# Side-chain changes in a nanobody against an NAD-dependent epimerase

The starting design is a 126-residue nanobody modelled against an NAD-dependent epimerase from the Terrabacteria group. Every structure and binding effect here is computed, not measured.

Target: MKIAIFGANGPTGRILTAQALDAGHVVTAVTRRPQDFPLRAPALSVVGADVYNSAEVDAIVAGQDAVLSTLGVPYSRRPINVYSAGTGNIMRAMDRHGVRRLVCVSSSAADTTAGPHGGFFFDKVLQPLVTSLLGRTLYADMRRMEAAVAASDLEWTIMRPSGLFETESVTDYKVAVDYLNGTFTSRADLADSMLRQLTSDEFVRKALAVATFAHKPSLIQLLAREASSKKAAPDRVPEAKSS

Starting nanobody: EVQLVESGGGVVQPGGSLRLSCAASGFKDKIYFDHWVRQAPGKGPEWVSSIGGRGTEVLYADSVKGRFTISRDNSKNTLYLQMNSLRPEDTALYYCARTKVDLKEGDTFLGLGFYSSQGTLVTVSS

A model of the two together, with the target as the first chain:
Amino acid sequence: MKIAIFGANGPTGRILTAQALDAGHVVTAVTRRPQDFPLRAPALSVVGADVYNSAEVDAIVAGQDAVLSTLGVPYSRRPINVYSAGTGNIMRAMDRHGVRRLVCVSSSAADTTAGPHGGFFFDKVLQPLVTSLLGRTLYADMRRMEAAVAASDLEWTIMRPSGLFETESVTDYKVAVDYLNGTFTSRADLADSMLRQLTSDEFVRKALAVATFAHKPSLIQLLAREASSKKAAPDRVPEAKSS
Amino acid sequence: EVQLVESGGGVVQPGGSLRLSCAASGFKDKIYFDHWVRQAPGKGPEWVSSIGGRGTEVLYADSVKGRFTISRDNSKNTLYLQMNSLRPEDTALYYCARTKVDLKEGDTFLGLGFYSSQGTLVTVSS
Repeated sequence: MKIAIFGANGPTGRILTAQALDAGHVVTAVTRRPQDFPLRAPALSVVGADVYNSAEVDAIVAGQDAVLSTLGVPYSRRPINVYSAGTGNIMRAMDRHGVRRLVCVSSSAADTTAGPHGGFFFDKVLQPLVTSLLGRTLYADMRRMEAAVAASDLEWTIMRPSGLFETESVTDYKVAVDYLNGTFTSRADLADSMLRQLTSDEFVRKALAVATFAHKPSLIQLLAREASSKKAAPDRVPEAKSS
Repeated sequence: EVQLVESGGGVVQPGGSLRLSCAASGFKDKIYFDHWVRQAPGKGPEWVSSIGGRGTEVLYADSVKGRFTISRDNSKNTLYLQMNSLRPEDTALYYCARTKVDLKEGDTFLGLGFYSSQGTLVTVSS
């Protein structure tokens, strides 16, 4: 497929770009600094653009088969609107050019209606501290993005990872519609889960929780699982498996 | 090489006080949260308190609110736990821990790392 990847030079975006090329896709990697992009390949075009610039986004989306978005922000206390405003520009360009398939990334923390995501420590300690650090505007902007995407006529899927970390390769991660009780998501697993949405319509117009259960976490993570006394079995979604 | 080294444990009578210290070294990151965690004999680990690297975000477990105070001295890169009105159930091995927060351009969400110390024993007995 011909795909555009927004946020391509972030840690997740770079992994996603590499996996998409290995899967035989033709990739347009979008970054503000194309000269800093580490990959070169015959099927890869690296394009400089600002997701806030609607004309640049429009030019990139034209002629694509699908759009994947791993937009992210540096740490900031300033109000954050890149998720809603940037995705809004992408969706408008997609509508204008008849591009239907969107896979974008939110967070398990943006879903205020779900149950626990990583036990007591994650839900009651880390999440409040992270929210205080990043300010309320990050999660509010992600919720605003989710609402705009859900209201659209696009064939969308929203990925909801938990705390991101690195693995060397894709693991036997799990996905579930709306909610999955898991603390962490590897960037390789998140990227793989996004690519799998390009070859299936099962989760069109769904939000997917994504969680990695391989690799034992630190003492603090073990504490979160042991001290909570709560245990919810994660729902299994067979199509997200890989090796 | 990163290290967390705690001190200040000991034996104290009920109603007594102790101050634990945790010296951090080798960390390069500016964005982190520090934690006190304890493990009583025969029990799993229990979170006690947390503080942000700026010293302004503070949380306590319900079991220690009003008795324990977490603080930092950033000039010494040292975390403290002031424990007052100690009870026999506060008897535990006390660890300090650090959660590193990694925010990178274009990253959709948090990178988290965890580090912990070896522990210092606090015994509250009559």

Numbering runs sequentially along each chain and follows no antibody scheme. The nanobody's framework and first two binding loops, CDR1 and CDR2, cover hydrophobic target helices around Phe121, Leu129 and Leu223. Its long third loop, CDR3, reaches toward the target's Pro11, Leu164 and Arg187. Each step mutates the best design so far, called the template.

## Step 1: F114H

Phe114, late in CDR3, rests against the target's Leu126, Phe184, Ser218, Ile220 and Gln221. According to the structural model, F114H decreases binding. The variant cannot be placed reliably, so its contacts are unknown, but histidine may be too polar for this largely hydrophobic patch.

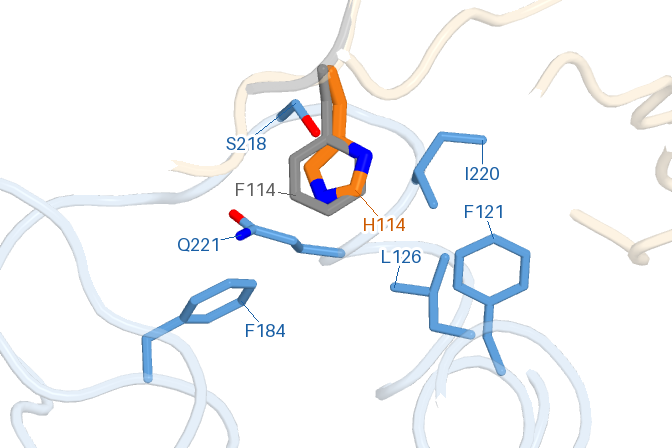
F114H overlaid on the template's pose, with the old side chain gray, the new one orange, and target residues including Phe184 and Ile220 blue. Only one of the repeated predictions is pictured each time, with dashes for its possible hydrogen bonds; some don't hold up in repeat predictions, and the text doesn't count them.

## Step 2: S50N

Ser50, at the base of CDR2, grazes the target's Val125 and Leu129. Predicted binding for S50N versus the template is weaker. Again no trustworthy pose emerges; a larger polar group may fit poorly beside these nonpolar residues.

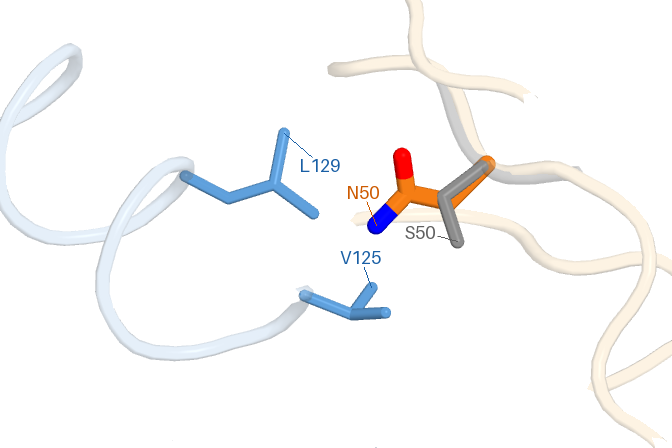
S50N overlaid on the template's pose, beside target Val125 and Leu129.

## Step 3: F33I

Phe33 in CDR1 lies on the target's Leu129, Val130 and Leu133. The F33I variant is predicted to bind more strongly and becomes the template. Ile33 keeps the first two contacts, and the nanobody's Arg54 and Glu57 gain hydrogen bonds to target Ser132. A smaller hydrophobe may let neighbouring CDR2 settle against the helix.

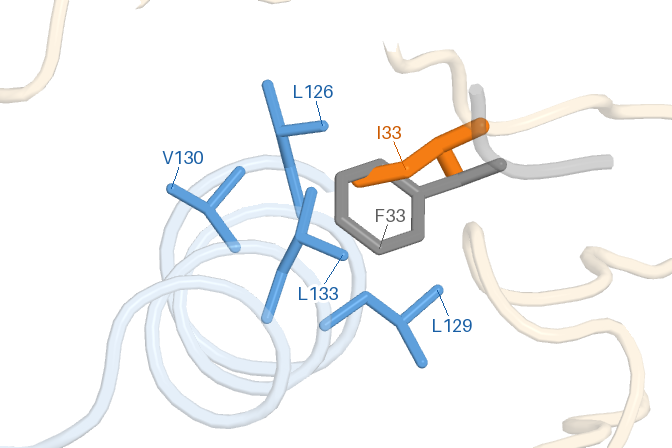
F33I with target Leu126, Leu129, Val130 and Leu133.

## Step 4: F109G

In this template, CDR3's Phe109 contacts the target's Leu134, Leu138 and Tyr139. F109G is modelled as a better binder and is carried forward. Gly109 only brushes target Leu164, while the nanobody's Ile33 picks up target Leu133. The contacts alone hardly explain the gain; perhaps glycine relieves crowding or lets the loop turn more easily.

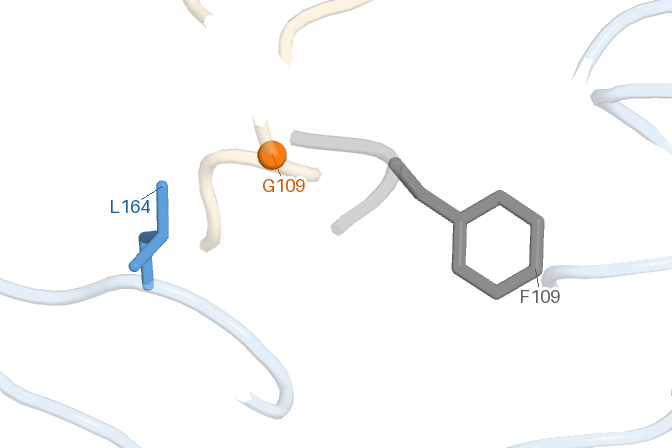
F109G near target Leu164, with the previous nanobody overlaid on the new pose.

## Step 5: V101S

Val101, early in CDR3, leans on the target's Leu133. In the model, V101S greatly decreases binding. Serine touches target Tyr75 instead, and the nanobody's Ile31, Leu103 and Leu110 lose packing against target Leu133 or Leu134. Valine probably holds together a hydrophobic cluster that a small hydroxyl side chain cannot support.

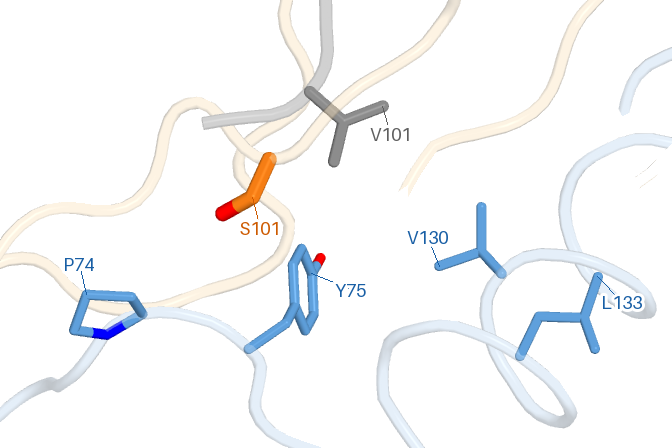
V101S with target Pro74, Tyr75, Val130 and Leu133.

## Step 6: L110I

Leu110 in CDR3 contacts the target's Val130 and Leu134 and shares a backbone hydrogen bond with its Leu164. Against the template, L110I gives stronger predicted binding and is kept. Ile110 retains that bond and trades Val130 for target Leu138. The nanobody's Asp107 and Thr108 gain hydrogen bonds to the target backbone at Thr12 and Leu71, respectively. Branching closer to the main chain may seat the loop better.

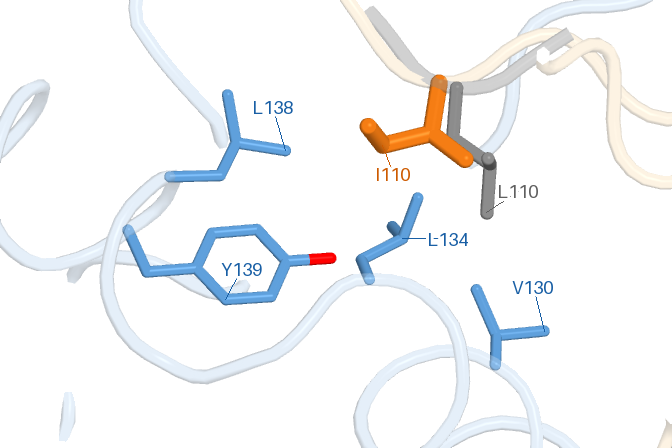
L110I with target Val130, Leu134, Leu138 and Tyr139.

## Step 7: K104Y

Lys104 in CDR3 makes glancing contact with the target's Pro74. The K104Y variant is expected to bind less strongly than the template. Tyrosine meets target Pro11, but the nanobody shifts, and its Val37 and Pro45 exchange target Leu219 for Ile220. The new contact seems not to repay this rearrangement.

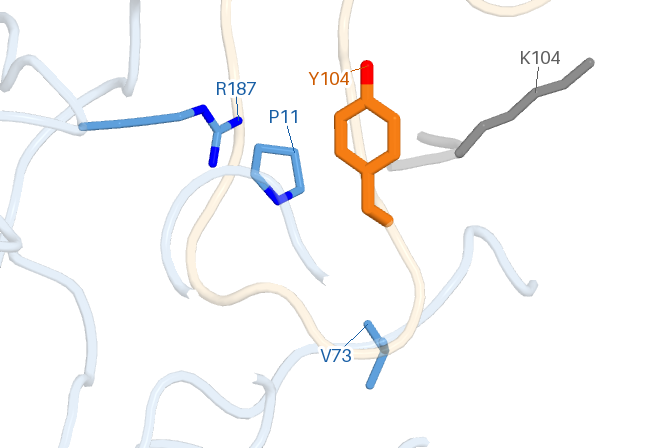
K104Y with target Pro11, Val73 and Arg187, the previous nanobody overlaid on the new pose.

## Step 8: G111V

Gly111 in CDR3 sits just within reach of the target's Leu164 and Arg187. G111V is computed to be a far worse binder than the template. Valine packs against Leu164, but the pose moves and framework contacts with target Leu219 and Ile220 are lost. The loop may need glycine's small size or backbone freedom here.

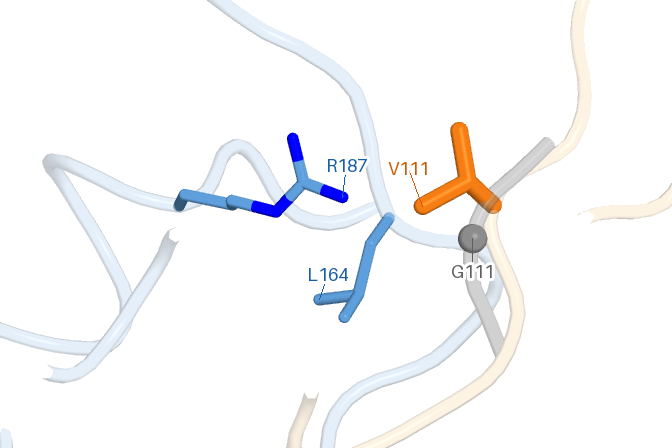
G111V with target Leu164 and Arg187.

## Step 9: D107V

Asp107 in CDR3 touches the target's Pro11, hydrogen-bonds to its Thr12 through both side chain and backbone, and forms a salt bridge with its Arg187. According to the model, D107V sharply decreases binding. Valine keeps only Pro11, and the pose shifts. The likely cause is that a hydrocarbon cannot replace the carboxylate's polar bonds.

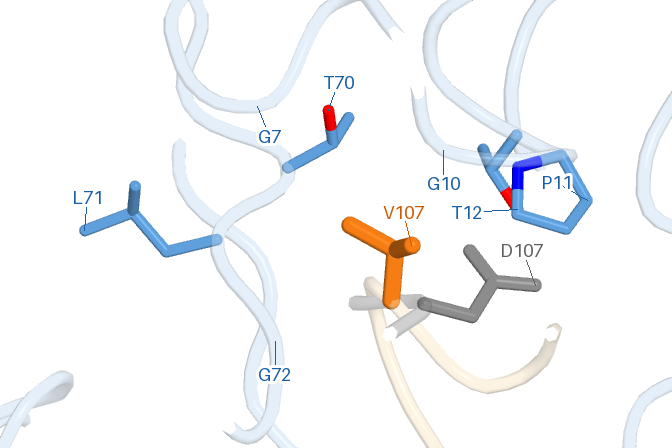
D107V with target residues including Pro11, Thr12 and Leu71.

## Step 10: F114L

The nanobody's Phe114 now lies against the target's Phe184, Ser218, Ile220 and Gln221. Predicted binding for F114L versus the template is much weaker. Leucine keeps all but Ser218, and the nanobody's Leu103 loses its backbone hydrogen bond with target Tyr75. Taken with histidine, this suggests that the site favors a ring that is both large and nonpolar.

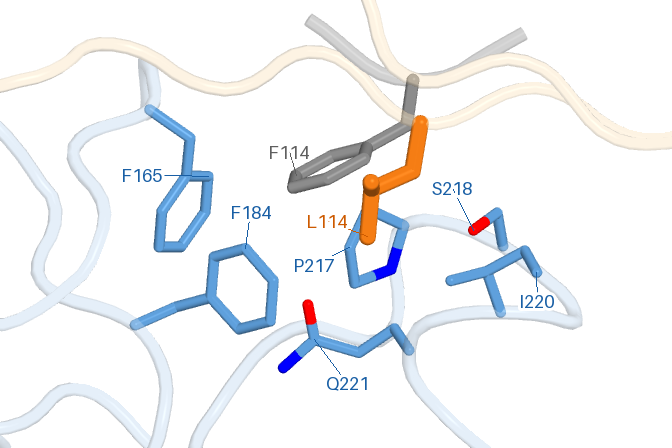
F114L with target residues including Phe184, Ser218, Ile220 and Gln221.

## Step 11: G53D

Gly53 in CDR2 skims the target's Leu133. The G53D variant is predicted to bind less strongly than the template. Aspartate makes no firmer contact, the pose shifts, and the nanobody's Val101 leaves Leu133. An unpaired charge beside a hydrophobe may be costly, as may losing glycine's flexibility.

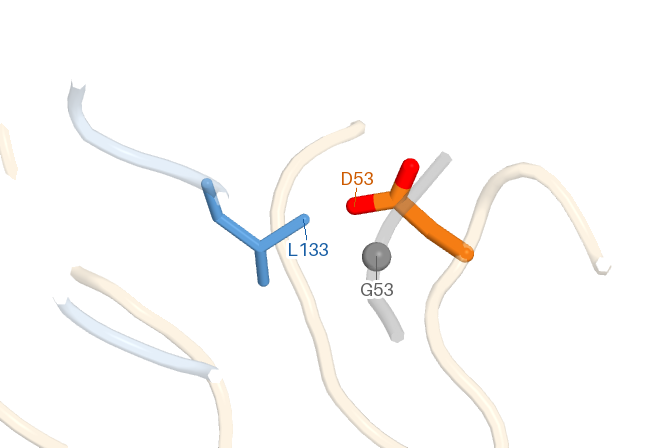
G53D beside target Leu133.

## Step 12: G111L

The template still has Gly111, lightly touching the target's Leu164 and Arg187. G111L is modelled as a much poorer binder. Leucine reaches target Phe165 and Arg187, but the nanobody moves, and its Asp107 and Thr108 each lose a hydrogen bond. As with valine, added bulk appears to displace the loop.

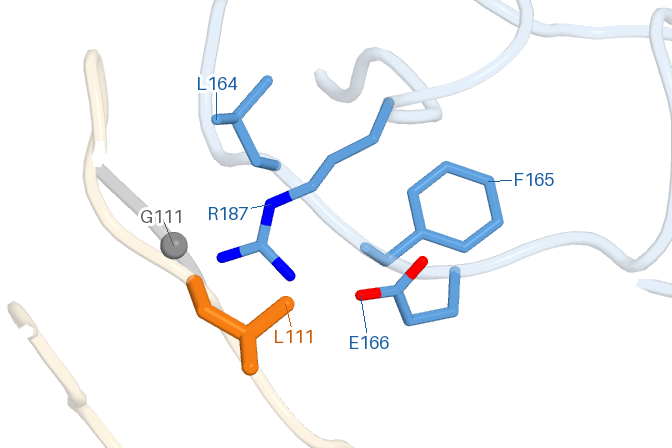
G111L with target Leu164, Phe165, Glu166 and Arg187.

## Step 13: L59F

Leu59, just past CDR2, rests on the target's Val125 and Leu129. In the model, L59F greatly decreases binding. Phenylalanine keeps both partners, yet CDR3 loses interactions with target Tyr75, Pro11 and Gly163. The local contacts do not explain so large a drop.

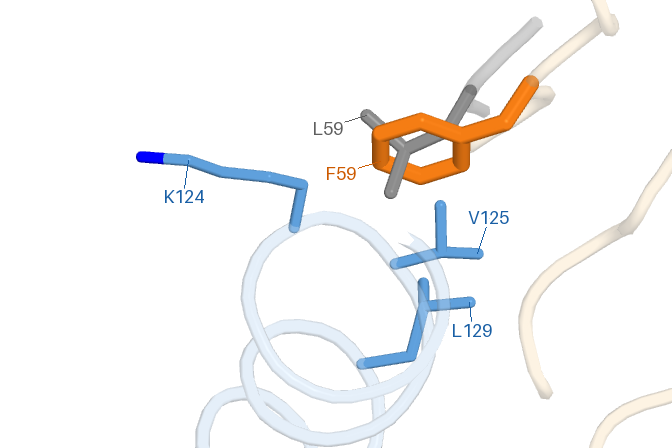
L59F with target Lys124, Val125 and Leu129.

## Step 14: D107L

The nanobody's Asp107 links the target's Pro11, Thr12 and Arg187. Against the template, D107L gives far weaker computed binding. In a shifted pose, leucine loses all three and only grazes target Leu71, Tyr83 and Met142. A longer hydrophobe seems no more able than valine to replace the polar network.

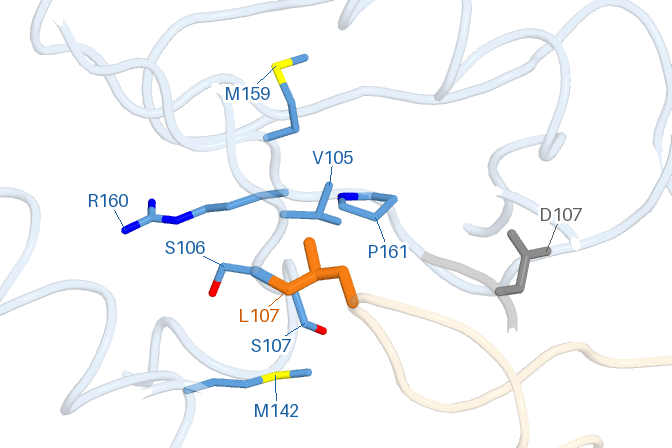
D107L with target residues including Val105 and Met142, the previous nanobody overlaid on the new pose.

## Step 15: L112F

Leu112 in CDR3 contacts the target's Gly163 and Phe184 and pairs backbone to backbone with its Leu164. The L112F variant is expected to bind less strongly than the template. The new residue keeps these and adds target Leu126 and Val130, while the nanobody's Trp47 loses target Leu223. Extra bulk here may compromise the fit elsewhere.

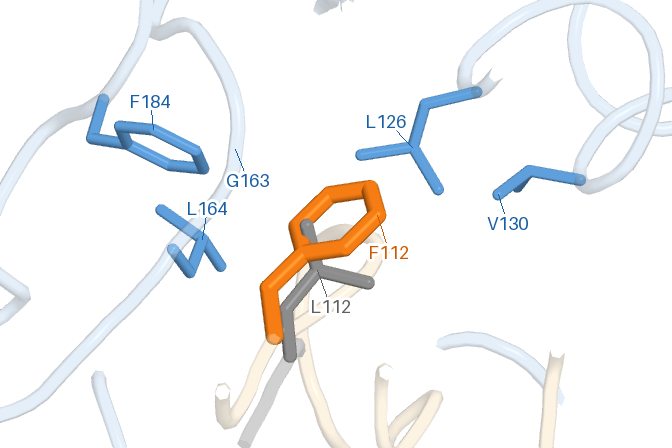
L112F with target Leu126, Val130, Gly163, Leu164 and Phe184.

## Step 16: D107T

The template's Asp107 still bonds to the target's Thr12 and Arg187 and touches its Pro11. D107T is predicted to be a far worse binder. The pose shifts, and threonine makes only faint contacts, Pro11 and Arg187 among them. Polarity alone appears insufficient: all three replacements point to aspartate's charge and shape.

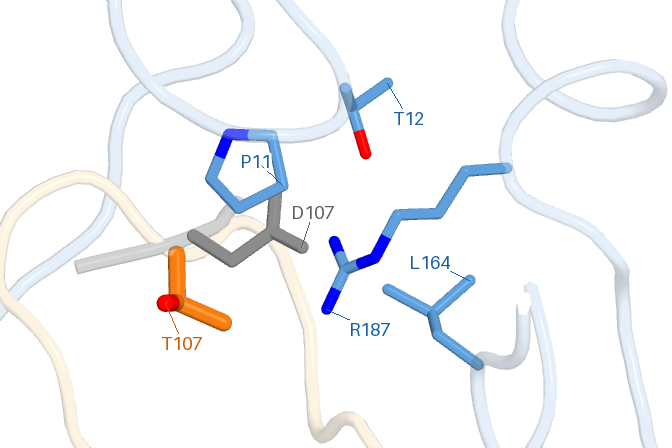
D107T with target Pro11, Thr12, Leu164 and Arg187.

## The final design: F33I/F109G/L110I

The best design of the series carries F33I/F109G/L110I. It is predicted to bind far better than the starting design, and its interface is modelled with confidence.

Final nanobody: EVQLVESGGGVVQPGGSLRLSCAASGFKDKIYIDHWVRQAPGKGPEWVSSIGGRGTEVLYADSVKGRFTISRDNSKNTLYLQMNSLRPEDTALYYCARTKVDLKEGDTGIGLGFYSSQGTLVTVSS

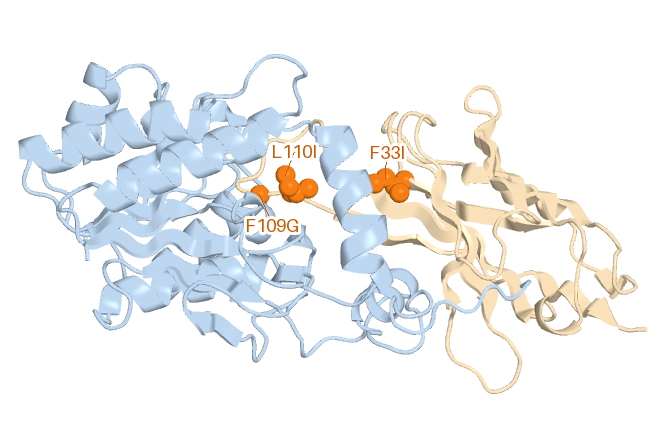
The final complex, with the target pale blue, the nanobody pale orange and the mutated side chains as orange spheres.

## What this target wants from a binder

The predictions favor broad hydrophobic packing with a precise polar anchor. The nanobody's Ile33, Trp47, Leu59 and Val101 cover the target's helical stretch from Phe120 to Leu133, and its Phe114 supplies a nonpolar ring against target Phe184 and Ile220. The anchor is the nanobody's Asp107, bonded to target Thr12 and Arg187. Nearby, the nanobody's aliphatic Ile110 and Leu112 form backbone hydrogen bonds with target Leu164, and glycine is favored at 109 and 111.

The models argue against removing the carboxylate at nanobody position 107, placing polar residues at 101 or 114, or trading the ring at 114 for leucine. They also disfavor the larger side chains tried at 50, 53, 59, 104, 111 and 112, even where these add contacts of their own.